Researcher: The target is a DUF3109 family protein from Emticicia, possibly just one domain of it.

Its sequence is: MNNHKLLILASCAYGYIGKCQCCEKYNLVFNNQLFIFSEDDLRQFRVIFEDEKTIFEAGELCCNGRTMGMRTPMNNFYLMFTPKELEHFRNMLDDTFVMIEVNKVLQY

The starting minibinder, 79 residues long, is: GPPEYELVPVKVKLKKAKKPRTVKFLVDKDDDVVEPFMPGMKIGNPTPNPNASPEDKAELRELVRAAKSGDPKVLELPN

Co-folded model of the target and the binder:
């Protein structure tokens, strides 16, 4: 009987990032969104997220107060955040990478 | 039994990050790190880590002792 355990690496009010211990994939849950990444894809996502042209401010009437946008490789698909959501998302992502490297030192 | 473990905050800096972040380590009475504290963990039932090298254990102990003594050091990691 398989019991898929997530090692939770970081969390915030809107979700978490965990590593599936049987398939080595990372799950990022944020609001109603689920991203599933290999470690390499997660690292590339970090590179994209931190690119200076990725995050932009939309107009104040946009998207029910989600005025912070993230460009994606699909030119017709944007992720939208409130400023508070984006702050939490950024911190959660940063904490995750710290925990990944700490766990490697401890060999978890 | 009495609690034998404590949480010690340690600053960790990834080479590519702009600033350090804090990780809480679960440490035993000898200041040896048992595991990083992660969301949902119960302190009273730690999982020992038999795979960490003696060198890594010694480095982590010194970081814990520095943090407890009020002279915190930063753990530098390569990514």
């Amino acid at each position: 009987m398989n019991n898929h355990k997530l090692l939770i690496l970081a969390s915030c009010a809107y979700g978490y990032i965990g590593k599936c211990q049987c398939c080595e994939k990372y799950n990022l849950v944020f609001n109603n969104q689920l991203f599933i990444f290999s470690e390499d894809d997660l690292r590339q996502f970090r590179v994209i997220f931190e690119d200076e042209k990725t995050i932009f401010e939309a107009g104040e009437l946009c998207c029910n107060g989600r005025t912070m946008g993230m460009r994606t490789p699909m030119n017709n698909f944007y992720l939208m955040f409130t400023p508070k959501e984006l702050e939490h998302f950024r911190n959660m992502l940063d904490d995750t990478f710290v925990m990944i490297e700490v766990n490697k030192v401890l060999q978890y | 039994g009495p609690p034998e473990y404590e949480l010690v905050p340690v600053k960790v800096k990834l080479k590519k990050a702009k600033k350090p972040r804090t990780v809480k380590f679960l440490v035993d009475k000898d200041d040896d790190v048992v595991e990083p504290f992660m969301p949902g963990m119960k302190i009273g039932n730690p999982t020992p880590n038999p795979n960490a090298s003696p060198e890594d254990k010694a480095e982590l102990r010194e970081l814990v002792r520095a943090a407890k003594s009020g002279d915190p050091k930063v753990l530098e990691l390569p990514n």

Where does it sit?

Modeller: Mainly along the target's last helix, from Asn91, Asp94 and Asp95 across hydrophobic Val98, Met99, Val102, Val105 and Leu106, and on to the terminal Tyr108. All structures and binding effects here are computed, not measured.

Researcher: Do the binder mutations R21Y and M38W give the target a stronger partner than the starting baseline? Arg21 forms salt bridges with target Asp94 and Asp95, hydrogen-bonds to Asn91 and touches Val98. Met38 rests against target Leu7 and Met99.

Modeller: No, a far weaker one is predicted, with no reliable bound structure. Lost charge pairing or tryptophan's bulk could be responsible.

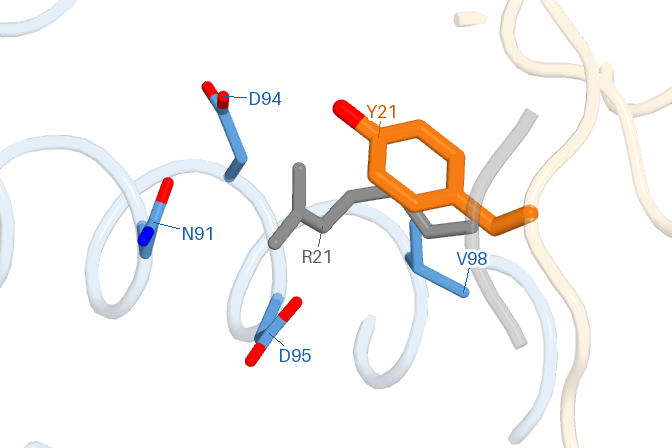
R21Y near target Asn91, Asp94, Asp95 and Val98, with the old side chain gray, the new one orange and target residues blue. Here and below, any dashes link polar atoms that lie close in one sampled model; some don't hold up in repeat predictions, and the text doesn't count them.

Researcher: Before I order L14R with P36E, does the pair hurt binding? Leu14 lies against target Phe97, Val98 and Glu101, and Pro36 against target Met99, Val102, Leu106 and Tyr108.

Modeller: Yes, predicted binding suffers badly, and the binder's placement is uncertain. Both mutations put charge against largely hydrophobic surface, where shedding water is probably costly.

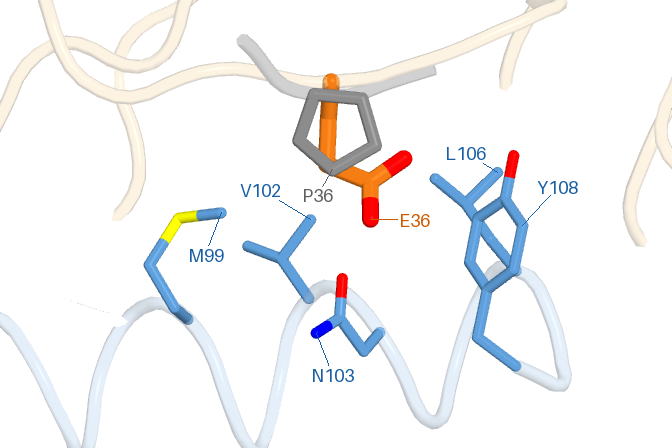
P36E beside target Met99, Val102, Leu106 and Tyr108.

Researcher: Does P36E with R21L strengthen, weaken or preserve binding? This replaces the same proline, plus the arginine paired with the target's aspartates.

Modeller: It weakens it greatly, by this estimate. No dependable structure emerges, but leucine cannot form salt bridges, and glutamate may again suit the hydrophobic patch poorly.

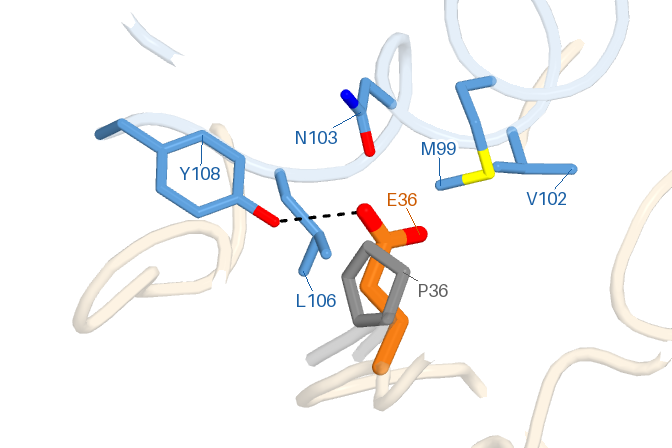
P36E with target Met99, Val102, Asn103, Leu106 and Tyr108.

Researcher: Suppose A17M is introduced, at a loop alanine that grazes target Arg46. What happens to binding?

Modeller: Little change is predicted, so the baseline stays. Methionine reaches target Val98, while binder Arg21 loses its salt bridge to Asp94. The gain and loss may cancel.

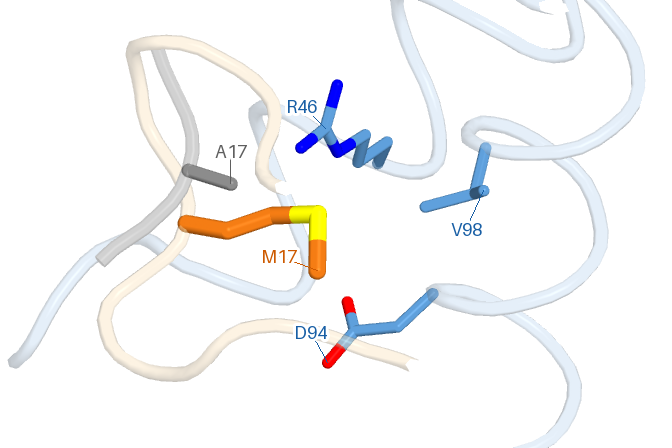
A17M near target Arg46, Asp94 and Val98.

Researcher: Does the variant with R21H and N49L outperform the baseline? Besides the salt-bridging arginine, it changes a loop asparagine that brushes target Tyr108.

Modeller: No, it underperforms in the prediction, and its contacts are uncertain. Histidine is shorter than arginine and mostly uncharged, so it may serve the aspartates poorly, though N49L could contribute.

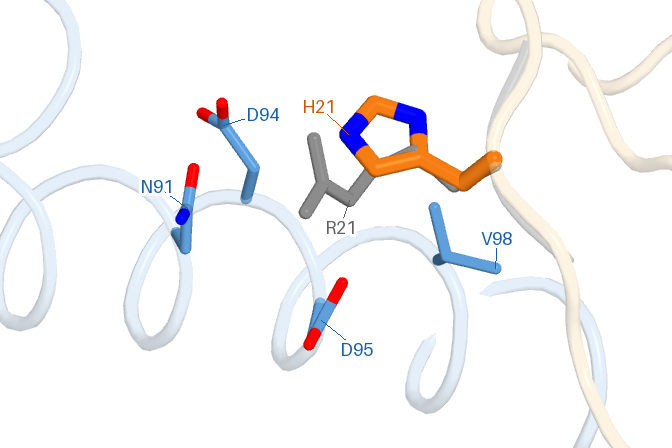
R21H beside target Asn91, Asp94, Asp95 and Val98.

Researcher: Which direction does affinity move with A17M and L77G? Ala17 is peripheral, while Leu77, on the binder's fourth strand, covers target Glu101, Val102 and Val105.

Modeller: Sharply downward, as modelled, with no convincing complex. Since A17M alone is neutral, L77G is the likely cause: glycine removes the hydrophobic cover and may loosen the strand.

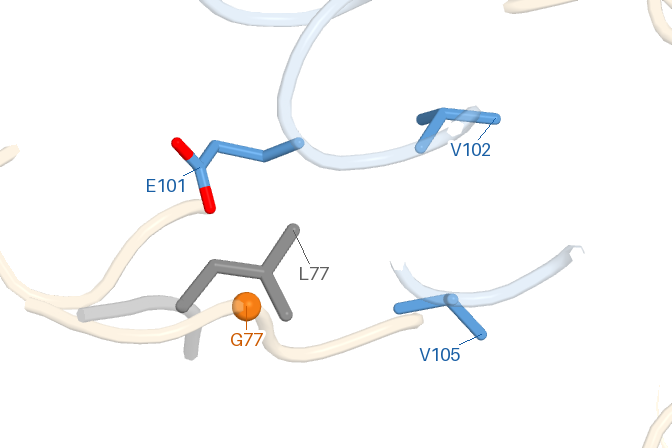
L77G opposite target Glu101, Val102 and Val105.

Researcher: Does L14Y alone make a stronger partner? That is the first-strand leucine against target Phe97, Val98 and Glu101.

Modeller: No, a much weaker one is expected. The binder cannot be placed reliably, but I infer that this spot suits a compact hydrophobic side chain better than a large, polar-tipped ring.

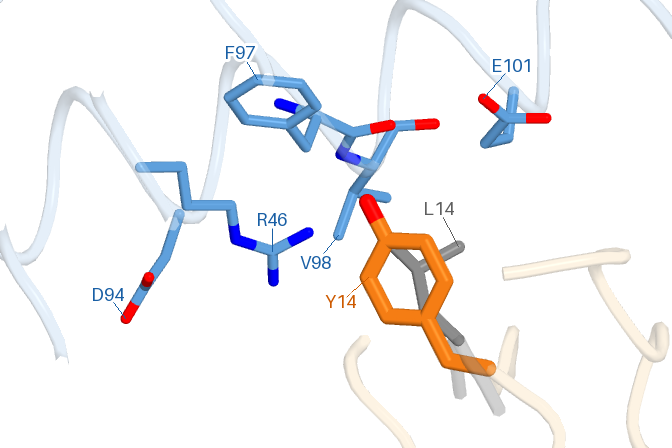
L14Y near target Phe97, Val98 and Glu101.

Researcher: Before L60K goes on the order sheet, does it hurt binding? Leu60, in the binder's helix, contacts target Leu106.

Modeller: Yes, computed binding suffers severely, leaving no trustworthy arrangement. Lysine brings charge to a contact between two leucines, and may also disturb the binder's own packing.

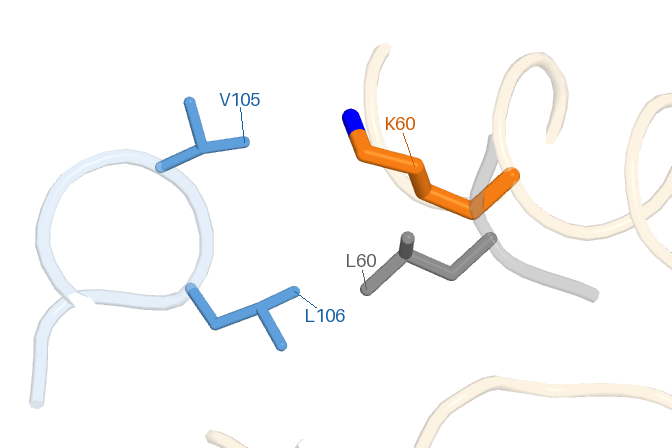
L60K beside target Val105 and Leu106.

Researcher: What is your best estimate for R21K with V23Y? Both are on the second strand, Arg21 at the target's aspartates and Val23 just reaching target Val98, Met99 and Val102.

Modeller: Binding weakens greatly, by this estimate, and the contacts are unresolved. Lysine keeps the charge but has less reach, and tyrosine may crowd the target helix. Either could matter.

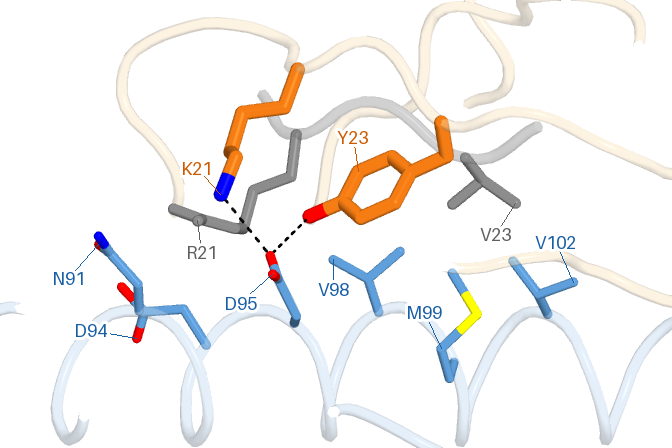
R21K and V23Y along target Asp94, Asp95, Val98, Met99 and Val102.

Researcher: Suppose D56S and N79D go in together. Asp56, in the binder's helix, touches target Val105, and the terminal Asn79 hydrogen-bonds to target Glu101. What happens?

Modeller: Binding is predicted to improve, and this becomes the baseline. Asp79 forms a salt bridge with target Arg46, while Ser56 only skims Val105. Binder Met38 trades target Leu7 for Asp95, and binder Pro39 leaves Ile8 and Ala10. The new charge pair may help, as may removing a charge beside a valine.

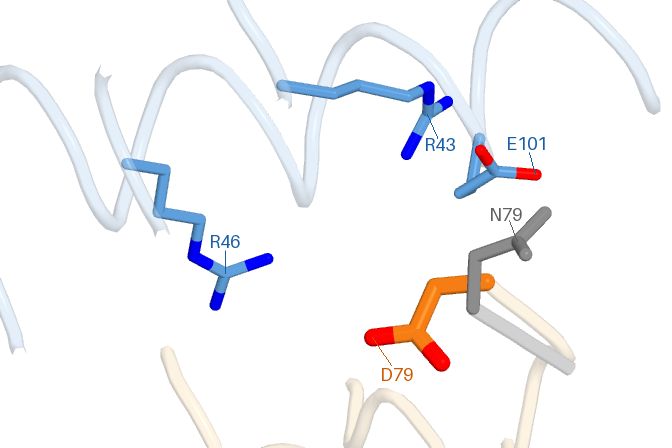
N79D near target Arg43, Arg46 and Glu101.

Researcher: Is it fair to say that adding E35Q and P48L outperforms this baseline? In it, strand residue Glu35 and loop residue Pro48 both have only slight contact with target Tyr108.

Modeller: Yes, it outperforms it in the prediction, and both mutations carry forward. Leu48 settles against Tyr108, Gln35 stays marginal, and binder Ala52 gains a backbone hydrogen bond with target Leu106. A better fit around the target's tail is plausible, though neither mutation is tested alone.

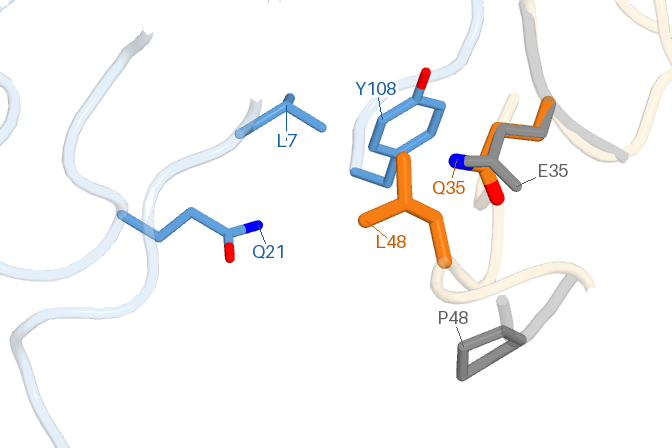
P48L and E35Q near target Leu7, Gln21 and Tyr108, with the old binder laid onto the new pose.

Researcher: Which way does affinity move with P36A? This third-strand proline now sits against target Met99, Val102 and Tyr108.

Modeller: Upward, as computed, so Ala36 joins the baseline. It touches those residues only lightly, but binder Val23 now meets target Met99, and binder Leu60 meets target Val105. A smaller nonpolar residue may let the surrounding surfaces close together.

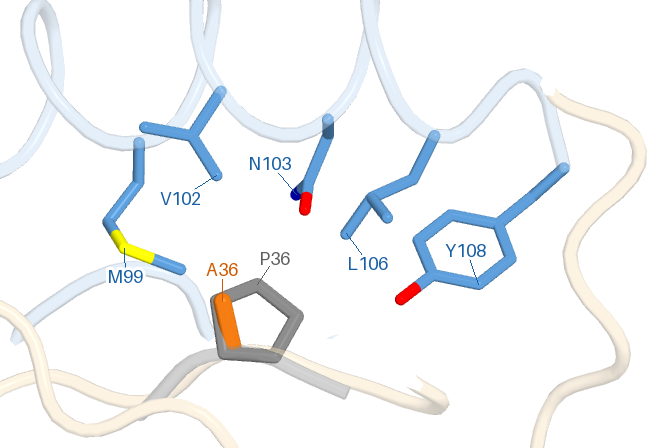
P36A facing target Met99, Val102, Leu106 and Tyr108.

Researcher: Could you check whether R21Q with A36G makes a stronger partner? Arg21 still engages target Asn91, Asp94 and Asp95, and Ala36 skims the hydrophobic patch.

Modeller: No, a far weaker one is predicted. Gln21 loses the salt bridges and hydrogen bond, merely grazing target Val98, and Gly36 scarcely reaches Met99 and Leu106. Binder Val12 and Leu14 lose some packing, although new contacts form at target Tyr108. Lost charge pairing and a more flexible strand are both plausible causes.

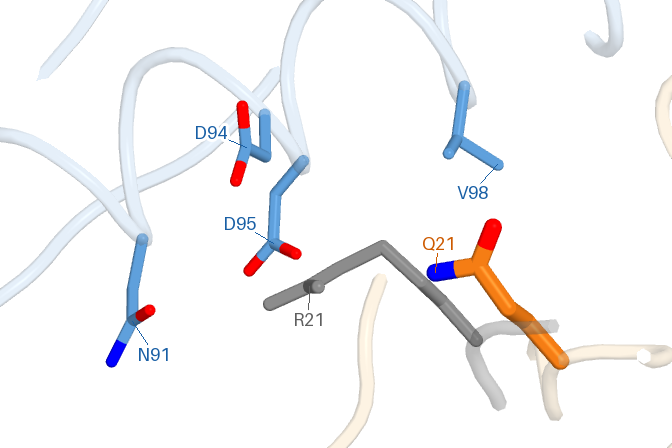
R21Q beside target Asn91, Asp94, Asp95 and Val98.

Researcher: Before I order P78A, does it hurt binding? This loop proline only brushes target Glu101.

Modeller: No, it is predicted to be essentially neutral, and the baseline keeps proline. Alanine makes the same faint contact, so the ring seems to add little.

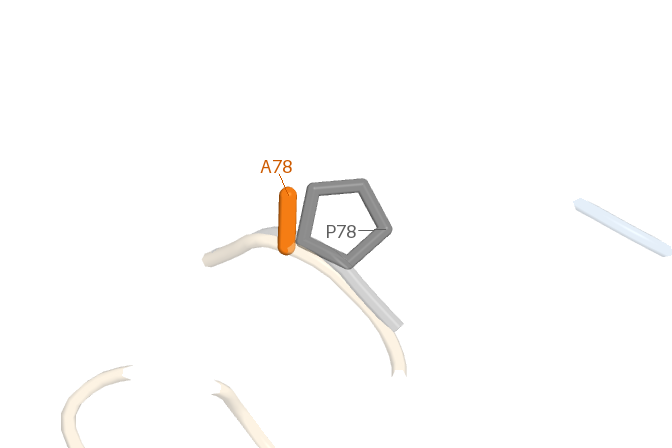
P78A, with no target residue close enough to draw.

Researcher: Does N45E strengthen, weaken or preserve binding? Asn45 is in a binder loop with no consistent target contact.

Modeller: It preserves it, by this estimate, and is not carried forward. Glu45 finds no steady partner either, which probably explains the tolerance, even though binder Leu60 slips off target Val105.

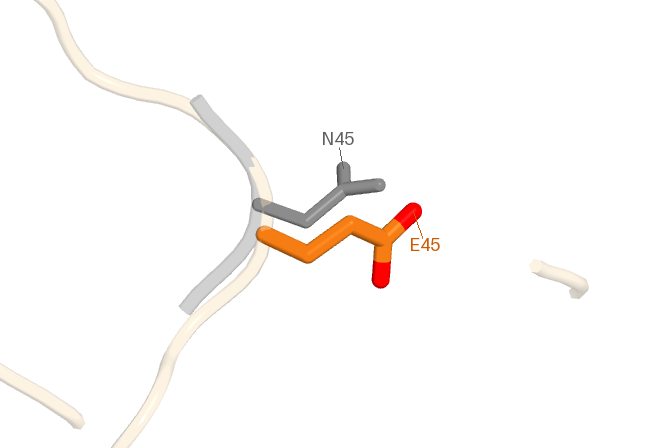
N45E, with no target residue near enough to show.

Researcher: What would happen with R21K and L77F? Arg21 holds the target's aspartates, and Leu77 covers target Glu101, Val102 and Val105.

Modeller: Binding is expected to weaken. Lys21 keeps the Asn91 hydrogen bond and Asp95 salt bridge but loses the bridge to Asp94. Phe77 contacts the same residues as leucine, while binder Val34, Leu48 and Pro50 lose their hold on target Tyr108. Either the shorter lysine or the bulkier ring might shift the binder.

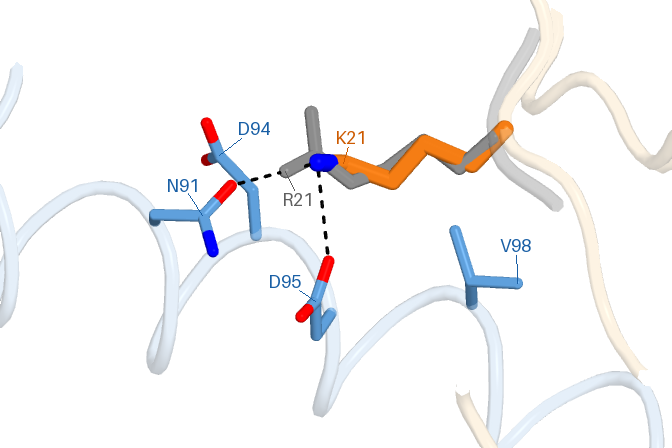
R21K near target Asn91, Asp94, Asp95 and Val98.

Researcher: Does the variant with L48W and D79K outperform the baseline? Leu48 lies against target Leu7 and Tyr108, while Asp79 now only grazes target Arg43 and Glu101.

Modeller: No, it underperforms, as modelled. Trp48 keeps Leu7 but loses Tyr108, Lys79 rests against Glu101, and binder Asn51 loses its backbone hydrogen bond with target Gln107. Tryptophan may be too large for this loop, or lysine may be unwelcome near the target's arginines.

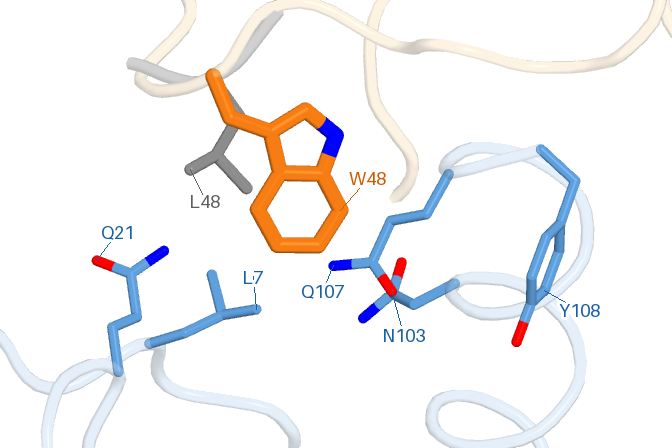
L48W among target Leu7, Gln21, Gln107 and Tyr108.

Researcher: Which design is best overall?

Modeller: The one carrying E35Q, P36A, P48L, D56S and N79D. It is predicted to bind far better than the start, with a confidently modelled interface.

Its sequence is: GPPEYELVPVKVKLKKAKKPRTVKFLVDKDDDVVQAFMPGMKIGNPTLNPNASPESKAELRELVRAAKSGDPKVLELPD

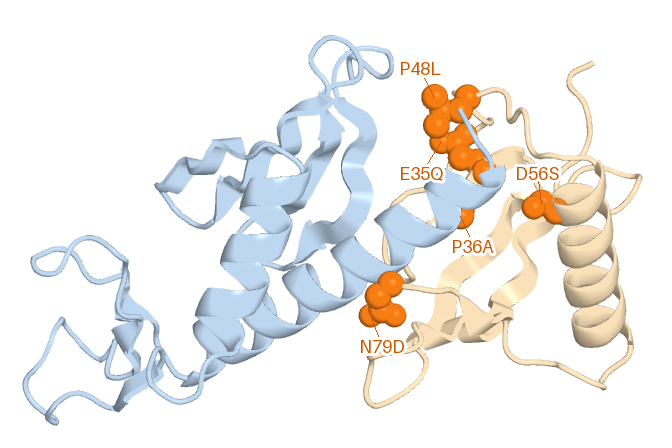
The whole final complex, with the target pale blue, the binder pale orange and side chains that differ from the start as orange spheres.

Researcher: What does this target want from a binder?

Modeller: The predictions favor hydrophobic cover along target Phe97, Val98, Met99, Val102, Val105 and Leu106, supplied by binder Val12, Leu14, Val23, Phe25, Val33, Leu60 and Leu77. Alanine is preferred to proline at binder position 36.

At target Asn91, Asp94 and Asp95, they favor binder Arg21. Every variant replacing it fares worse, although each also carries another mutation. At the target's tail, they favor Leu48 against Leu7 and Tyr108, with backbone hydrogen bonds from binder Val34, Asn51 and Ala52. The gain from Leu48 is seen only together with Gln35, and that from Ser56 only with Asp79.

They argue against tyrosine at binder position 14, lysine at 60 and glycine at 77. Paired mutations also cast doubt on charge at 14 or 36, glycine at 36, and large aromatic rings at 23, 38, 48 or 77.